The target is Regulator of sigma D from Yersinia pseudotuberculosis serotype I.

Target sequence: MLNRLESLTQRVGGSNELIDQWLHARKELLVSYCTVIGIKPQKEKHTPLNAKTLENFCHNLVDYLSSGHFHIYDRIIKEVEGASSPKMALTAKIHPALKNNTQTIMAFHDRYTNIEIDDDSCTEYQQALSDIGEALDARFKLEDQLIQWAAESWQAAQLADADKKSQVN

Starting minibinder: MSEEEKFEEYLEEGMKKRRELKEQLEKEGIPNNIGVGPLAAFNAVYPIDESKLSPKARKQYDEVEKMSAELAEMILKELLEEDENN

Modelled complex:
Amino acid sequence: MLNRLESLTQRVGGSNELIDQWLHARKELLVSYCTVIGIKPQKEKHTPLNAKTLENFCHNLVDYLSSGHFHIYDRIIKEVEGASSPKMALTAKIHPALKNNTQTIMAFHDRYTNIEIDDDSCTEYQQALSDIGEALDARFKLEDQLIQWAAESWQAAQLADADKKSQVN
Amino acid sequence: MSEEEKFEEYLEEGMKKRRELKEQLEKEGIPNNIGVGPLAAFNAVYPIDESKLSPKARKQYDEVEKMSAELAEMILKELLEEDENN
Repeated sequence: MLNRLESLTQRVGGSNELIDQWLHARKELLVSYCTVIGIKPQKEKHTPLNAKTLENFCHNLVDYLSSGHFHIYDRIIKEVEGASSPKMALTAKIHPALKNNTQTIMAFHDRYTNIEIDDDSCTEYQQALSDIGEALDARFKLEDQLIQWAAESWQAAQLADADKKSQVN
Repeated sequence: MSEEEKFEEYLEEGMKKRRELKEQLEKEGIPNNIGVGPLAAFNAVYPIDESKLSPKARKQYDEVEKMSAELAEMILKELLEEDENN
């Protein structure tokens, strides 16, 4: 699964530094998520609340959202809003879904960034770990469509540069 | 070849079994909020009142819990290998 999430990076071959940074941030987020859910005795059905690993995961959520929003995500959205783009229908579906998904992720962050550990929240916490996993799965699917589109746009720009036959001696 | 292909096949099968369990529990009126996506497949099935499971649902529950634990072990191993290479 993690290699499937990273296979897009291999397909685009480091075609854009911003895409590479975005996918690196995704890997860091996934490592912190797996750390949160994987730190438990295997016989226990409940993941115990570990404040340090949870705080780190919440930090990585915000970092991940900031990377996507301010770099390639904004560029893609602005380019499609030109109205004549054949990809406008794709973005019209994706943009609202990403905004709703961001609200879901931030709700988790706001709930758990400053939570005090107590026994009464164990069931709610286990459900929240599953729910944030669902939210991240949904987000990655939406983002992969945008990343693929950005990679296609970068490839088109690179072909235009090759036509100029830039000569560096 | 094949270790990644085996993992992906087992993940897809685990997700399928998890969806089937969710459908069975809903049919039996057993409250659940089981996640069905790839990341949810590593988590234990929760919350479930195991005392309410029919024999059919019990078999499905036991299979899903076993698959989820095995998938969690496999992904943790893969992450450790990727940290060494990256």

All structures and binding effects here come from computation rather than measurement.

Problem: What does E4→T do in the binder's first helix?

Solution: Predicted affinity holds level, and the starting design remains the baseline. The pose shifts, but threonine, like glutamate, only grazes target N3.

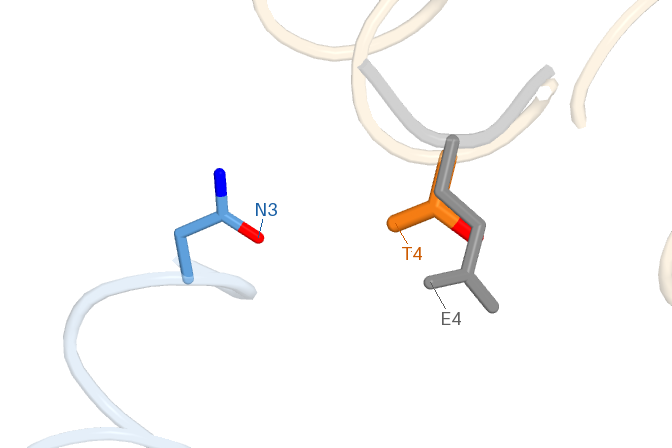
E4→T near target N3, with the old binder overlaid on the new pose, the old side chain gray, the new orange and the target's residue blue. Throughout, dashed lines are the polar contacts of just the one model drawn; the text follows the consensus of the predictions, so the two can differ.

Problem: How does E82→L fare in the second helix?

Solution: It is computed to be neutral and is not kept. Glutamate forms a salt bridge with target K27 but lies near the acidic target E6, whereas leucine simply rests against K27. Losing an attraction and a repulsion together may even out.

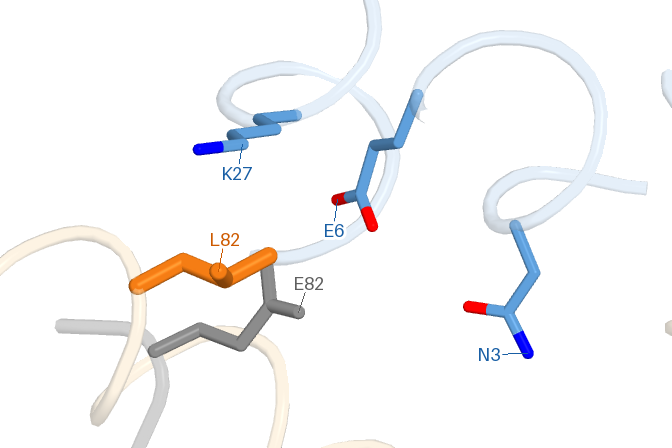
E82→L with target N3, E6 and K27.

Problem: What follows from V36→K in the binder's loop?

Solution: Predicted affinity decreases, so valine stays. Its backbone hydrogen-bonds to target E134. Lysine might seem to suit that acidic neighbor, but the variant cannot be placed reliably, leaving the cause unclear.

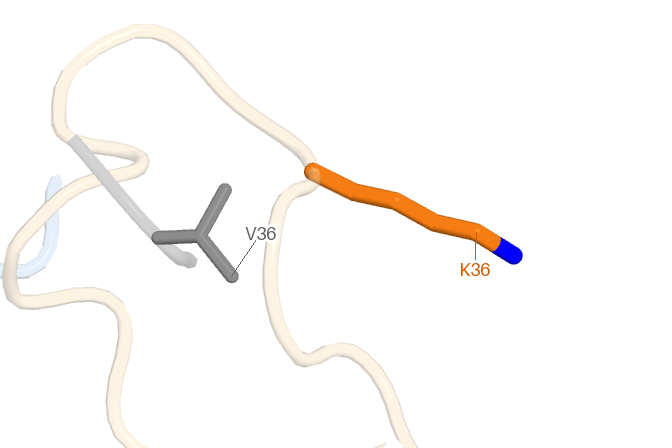
V36→K, with the old binder overlaid on the new pose.

Problem: What about E4→L in the first helix?

Solution: Predicted affinity is essentially unchanged, and the baseline stands. Glutamate hardly reaches target N3, and this variant's pose is too uncertain to assign contacts to leucine.

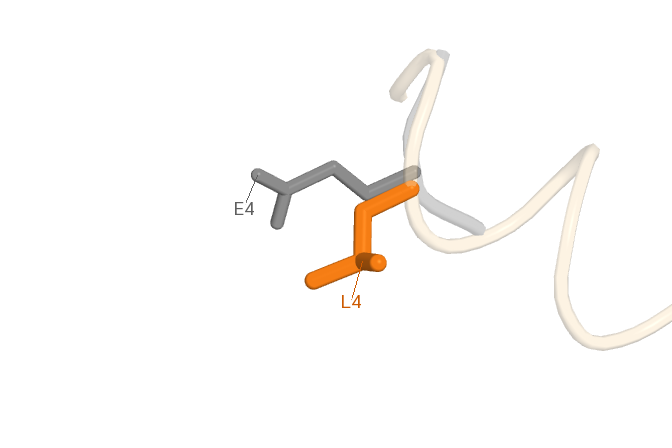
E4→L, with the old binder superimposed on the new pose.

Problem: How does the loop pair N33→L + E50→Q perform?

Solution: It is computed to be unfavorable and is dropped. Binder N33 lies against target Q127 and makes a backbone hydrogen bond to it, while binder E50 has no lasting partner. Without a dependable new pose, neither change can be singled out.

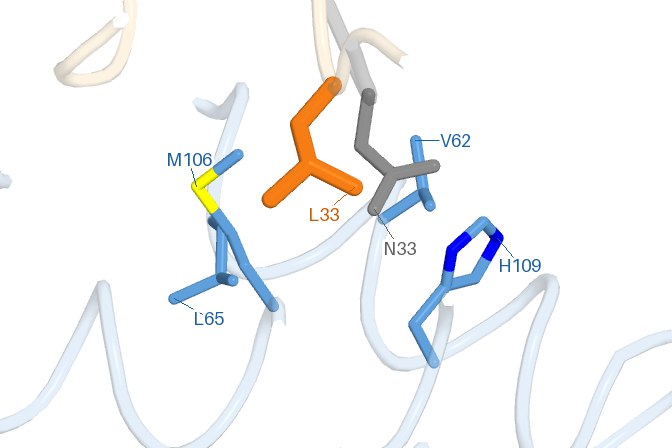
N33→L with target V62, L65, M106 and H109, the old binder overlaid on the new pose.

Problem: What happens with G35→K + F42→L, also in the loop?

Solution: Predicted affinity increases greatly, making this the baseline. Where glycine skimmed target S130 and E134, lysine packs against both and forms salt bridges with target D131 and E134. Leucine settles onto the hydrophobic target I37, which phenylalanine only brushed. The pose shifts, and binder L39 reaches target F140. This variant alone cannot divide the credit.

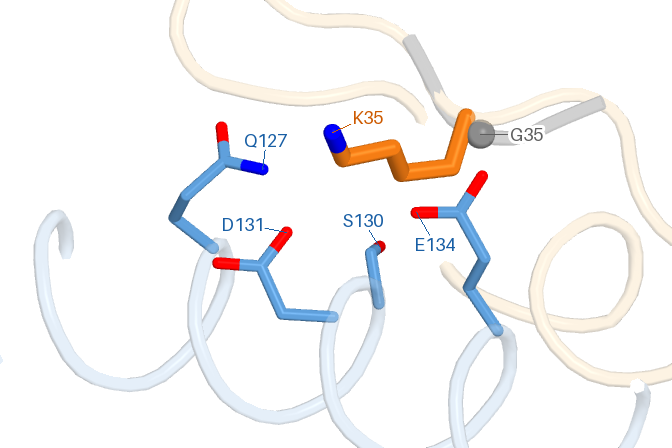
G35→K with target Q127, S130, D131 and E134.

Problem: What does the reversal K35→G do?

Solution: Predicted affinity stays about the same, and the baseline keeps K35. Glycine gives up the salt bridges, while binder G37 regains a backbone hydrogen bond to target E134. Since this variant differs from the start only by F42→L, leucine's fit against target I37 probably supplies most of the preceding gain.

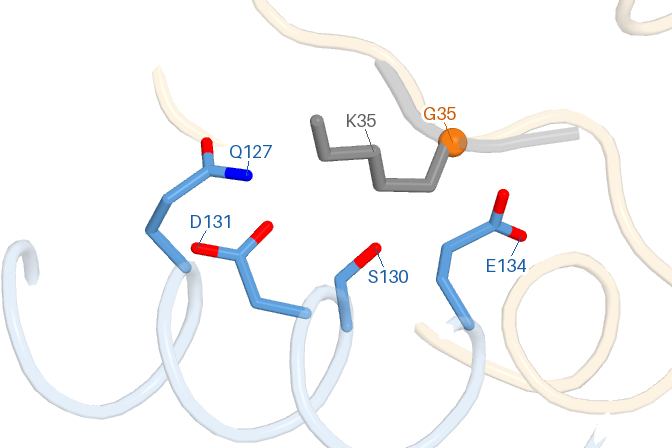
K35→G with target Q127, S130, D131 and E134.

Problem: How does E78→I fare in the second helix?

Solution: The change is computed to be favorable and joins the baseline. Glutamate touches target L2, but isoleucine has no consistent partner in this model, and binder K35 loses its salt bridge to target D131. These contacts do not explain the gain.

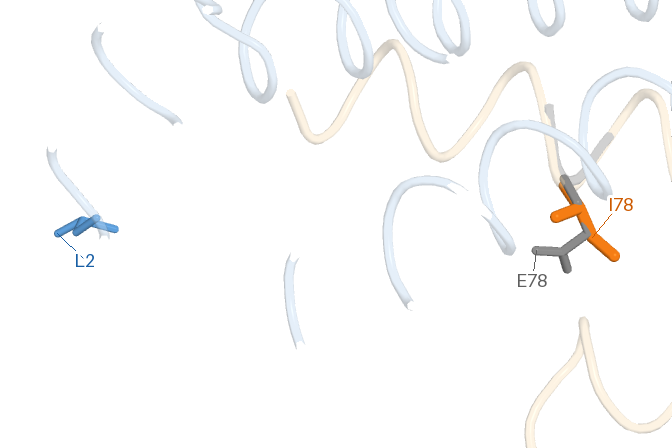
E78→I beside target L2.

Problem: With binder I78 in place, what does K35→G do?

Solution: Again it is computed to be neutral, and K35 stays. Packing against target S130 and E134 fades and the E134 salt bridge goes, while binder G37 recovers its hydrogen bond. The lysine appears dispensable.

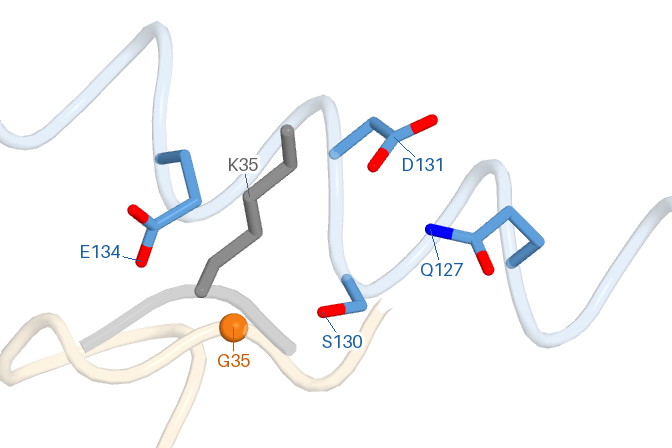
K35→G among target Q127, S130, D131 and E134.

Problem: What comes of N43→H + R58→K, in the loop and second helix respectively?

Solution: Predicted affinity hardly moves, so neither is kept. Histidine trades asparagine's hydrogen bond to target Y33 for bonds to target Q126 and S130, plausibly an even exchange. Binder position 58 makes no stable contact with either side chain.

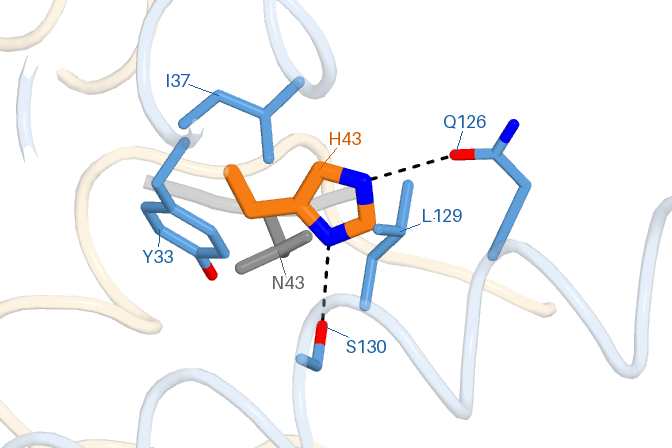
N43→H with target Y33, I37, Q126, L129 and S130.

Problem: What is the effect of P47→T in the loop?

Solution: Predicted affinity increases slightly, and T47 is carried forward. Both residues rest on target Q127. Elsewhere, binder A40 gains packing against target S130 and E134, while binder L39 loses a backbone hydrogen bond to target D137. Removing the rigid proline may let the loop settle differently.

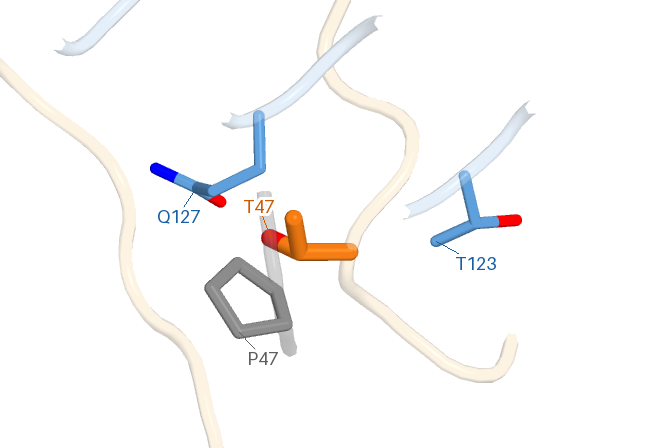
P47→T with target T123 and Q127.

Problem: How does E65→F perform in the second helix?

Solution: Predicted affinity decreases sharply, and the baseline stands. Glutamate has no regular target partner, whereas phenylalanine meets target K43. The pose shifts, and binder F7 and E8 lose contacts with target M1 and L2, respectively. The new contact may come at the expense of the overall fit.

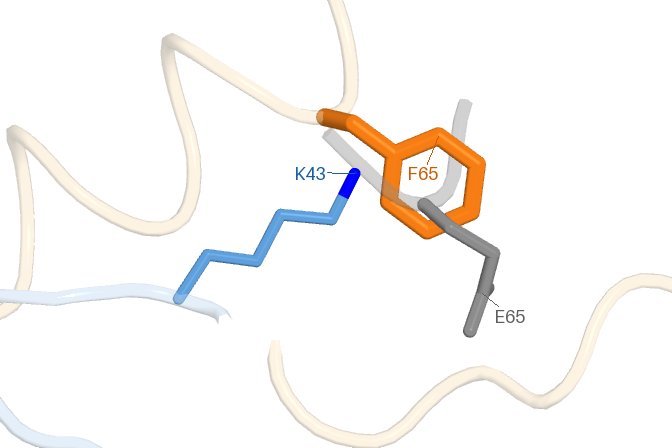
E65→F beside target K43.

Problem: What do the loop changes P38→R + A44→P do?

Solution: Together they are computed to be neutral and are left out. Arginine retains proline's packing against target D137 and adds target M1, but forms no salt bridge. At binder position 44, only a glancing contact with target S130 is lost.

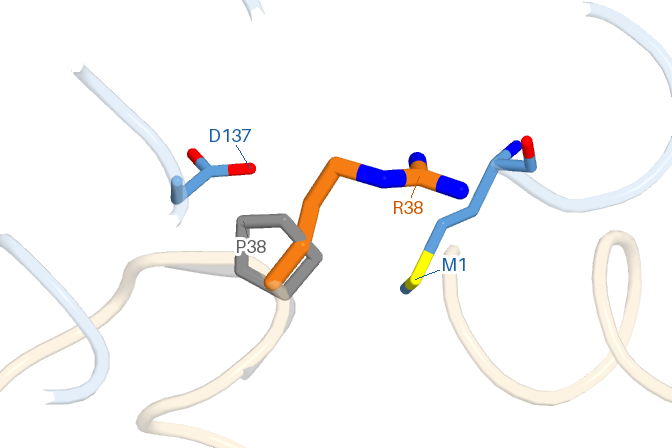
P38→R with target M1 and D137.

Problem: What happens with E4→K + F7→L in the first helix?

Solution: Predicted affinity decreases, so both are discarded. Lysine turns a repulsion from target E6 into a salt bridge. However, phenylalanine covers target M1 and L2 while leucine reaches only L2, and binder E8 loses its hydrogen bond to the backbone of target N3. These losses may outweigh the charge pairing, though neither change is tested alone.

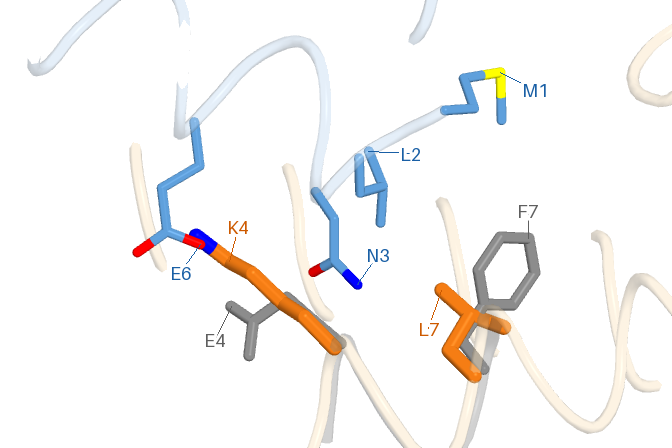
E4→K + F7→L with target M1, L2, N3 and E6.

Problem: How does D83→W fare late in the second helix?

Solution: It is computed to be slightly unfavorable, and D83 stays. Replacing aspartate removes a like charge near target E28, but tryptophan merely brushes target H24 and K27. The large ring seems to find little surface to bury.

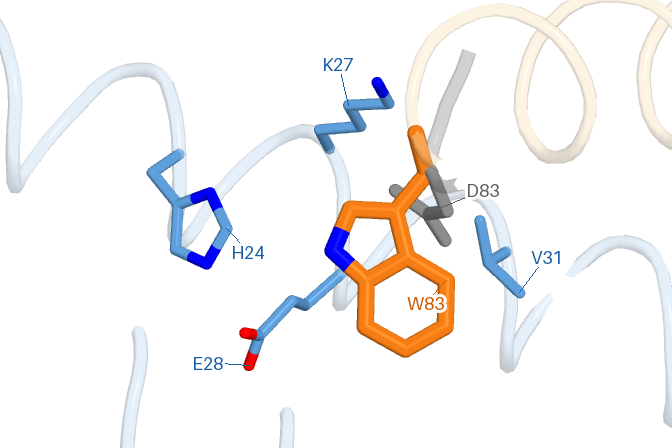
D83→W with target H24, K27, E28 and V31.

Problem: What does E4→D do in the first helix?

Solution: Predicted affinity is much the same, leaving the baseline in place. The shorter side chain still holds a negative charge near target E6, which may be why little changes.

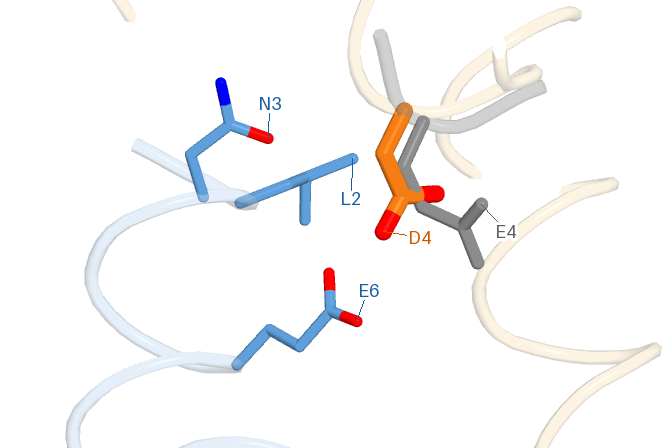
E4→D with target L2, N3 and E6.

Problem: What results from N43→F + E65→K, in the loop and second helix respectively?

Solution: The pair is computed to be strongly unfavorable and is not adopted. Phenylalanine packs against target Y33, I37, L129 and S130 but cannot make asparagine's hydrogen bond to Y33. The pose shifts, taking binder F7 off target M1 and L2. Binder K65, like E65, has no persistent contact, yet E65→F also sharply decreases predicted affinity, so either change could be responsible.

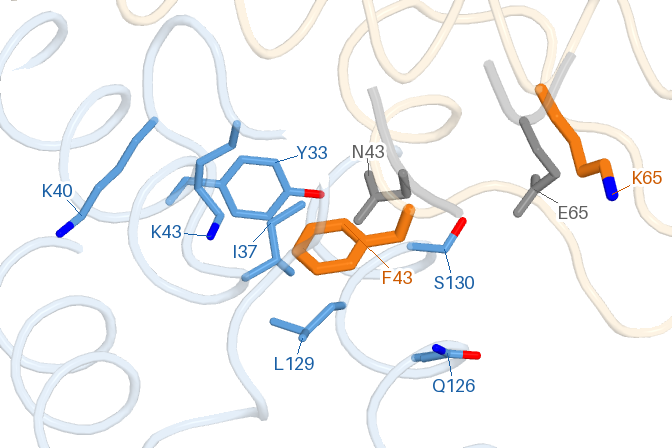
N43→F + E65→K with target Y33, I37, K40, K43, Q126, L129 and S130.

The best design overall carries G35→K + F42→L + P47→T + E78→I. Its predicted affinity is far above that of the start, and its interface is modelled with confidence.

Final sequence: MSEEEKFEEYLEEGMKKRRELKEQLEKEGIPNNIKVGPLAALNAVYTIDESKLSPKARKQYDEVEKMSAELAEMILKILLEEDENN

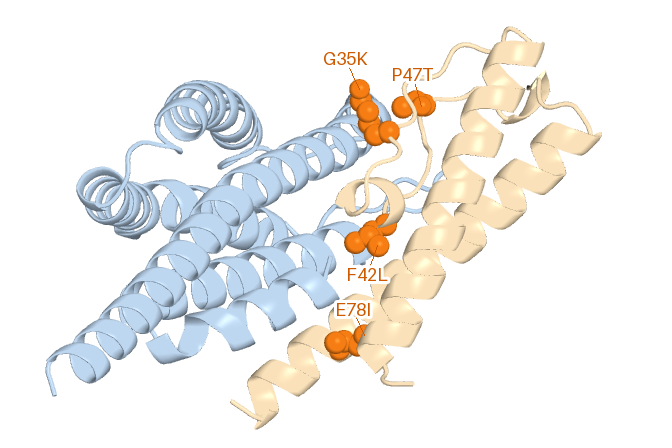
The final complex, with the target pale blue, the binder pale orange and the side chains that differ from the start as orange spheres.

The predictions favor a binder loop that combines aliphatic packing with hydrogen bonds. Leucine at position 42, against target I37, has the best support. Binder L39 sits among target M1, L30, Y33, G133 and L136, although no variant tests it. Position 43 suits a hydrogen-bonding side chain, asparagine or apparently histidine. Threonine is slightly preferred to proline at 47, and 35 accepts lysine or glycine.

The modelled helices extend this interface. Binder F7 and E8 hold the target's first residues through aromatic packing and hydrogen bonds to their backbone. The hydrophobic binder residues I75, L76, I78, L79 and L80 together cover target L2, L30, V31 and C34, with I78 reaching L2 in the final model.

The predictions argue against lysine at binder position 36, phenylalanine at 65 and, mildly, tryptophan at 83. They also disfavor the pairs N33→L + E50→Q, E4→K + F7→L and N43→F + E65→K. On this target, adding a salt bridge or removing a repulsion does not reliably increase predicted affinity.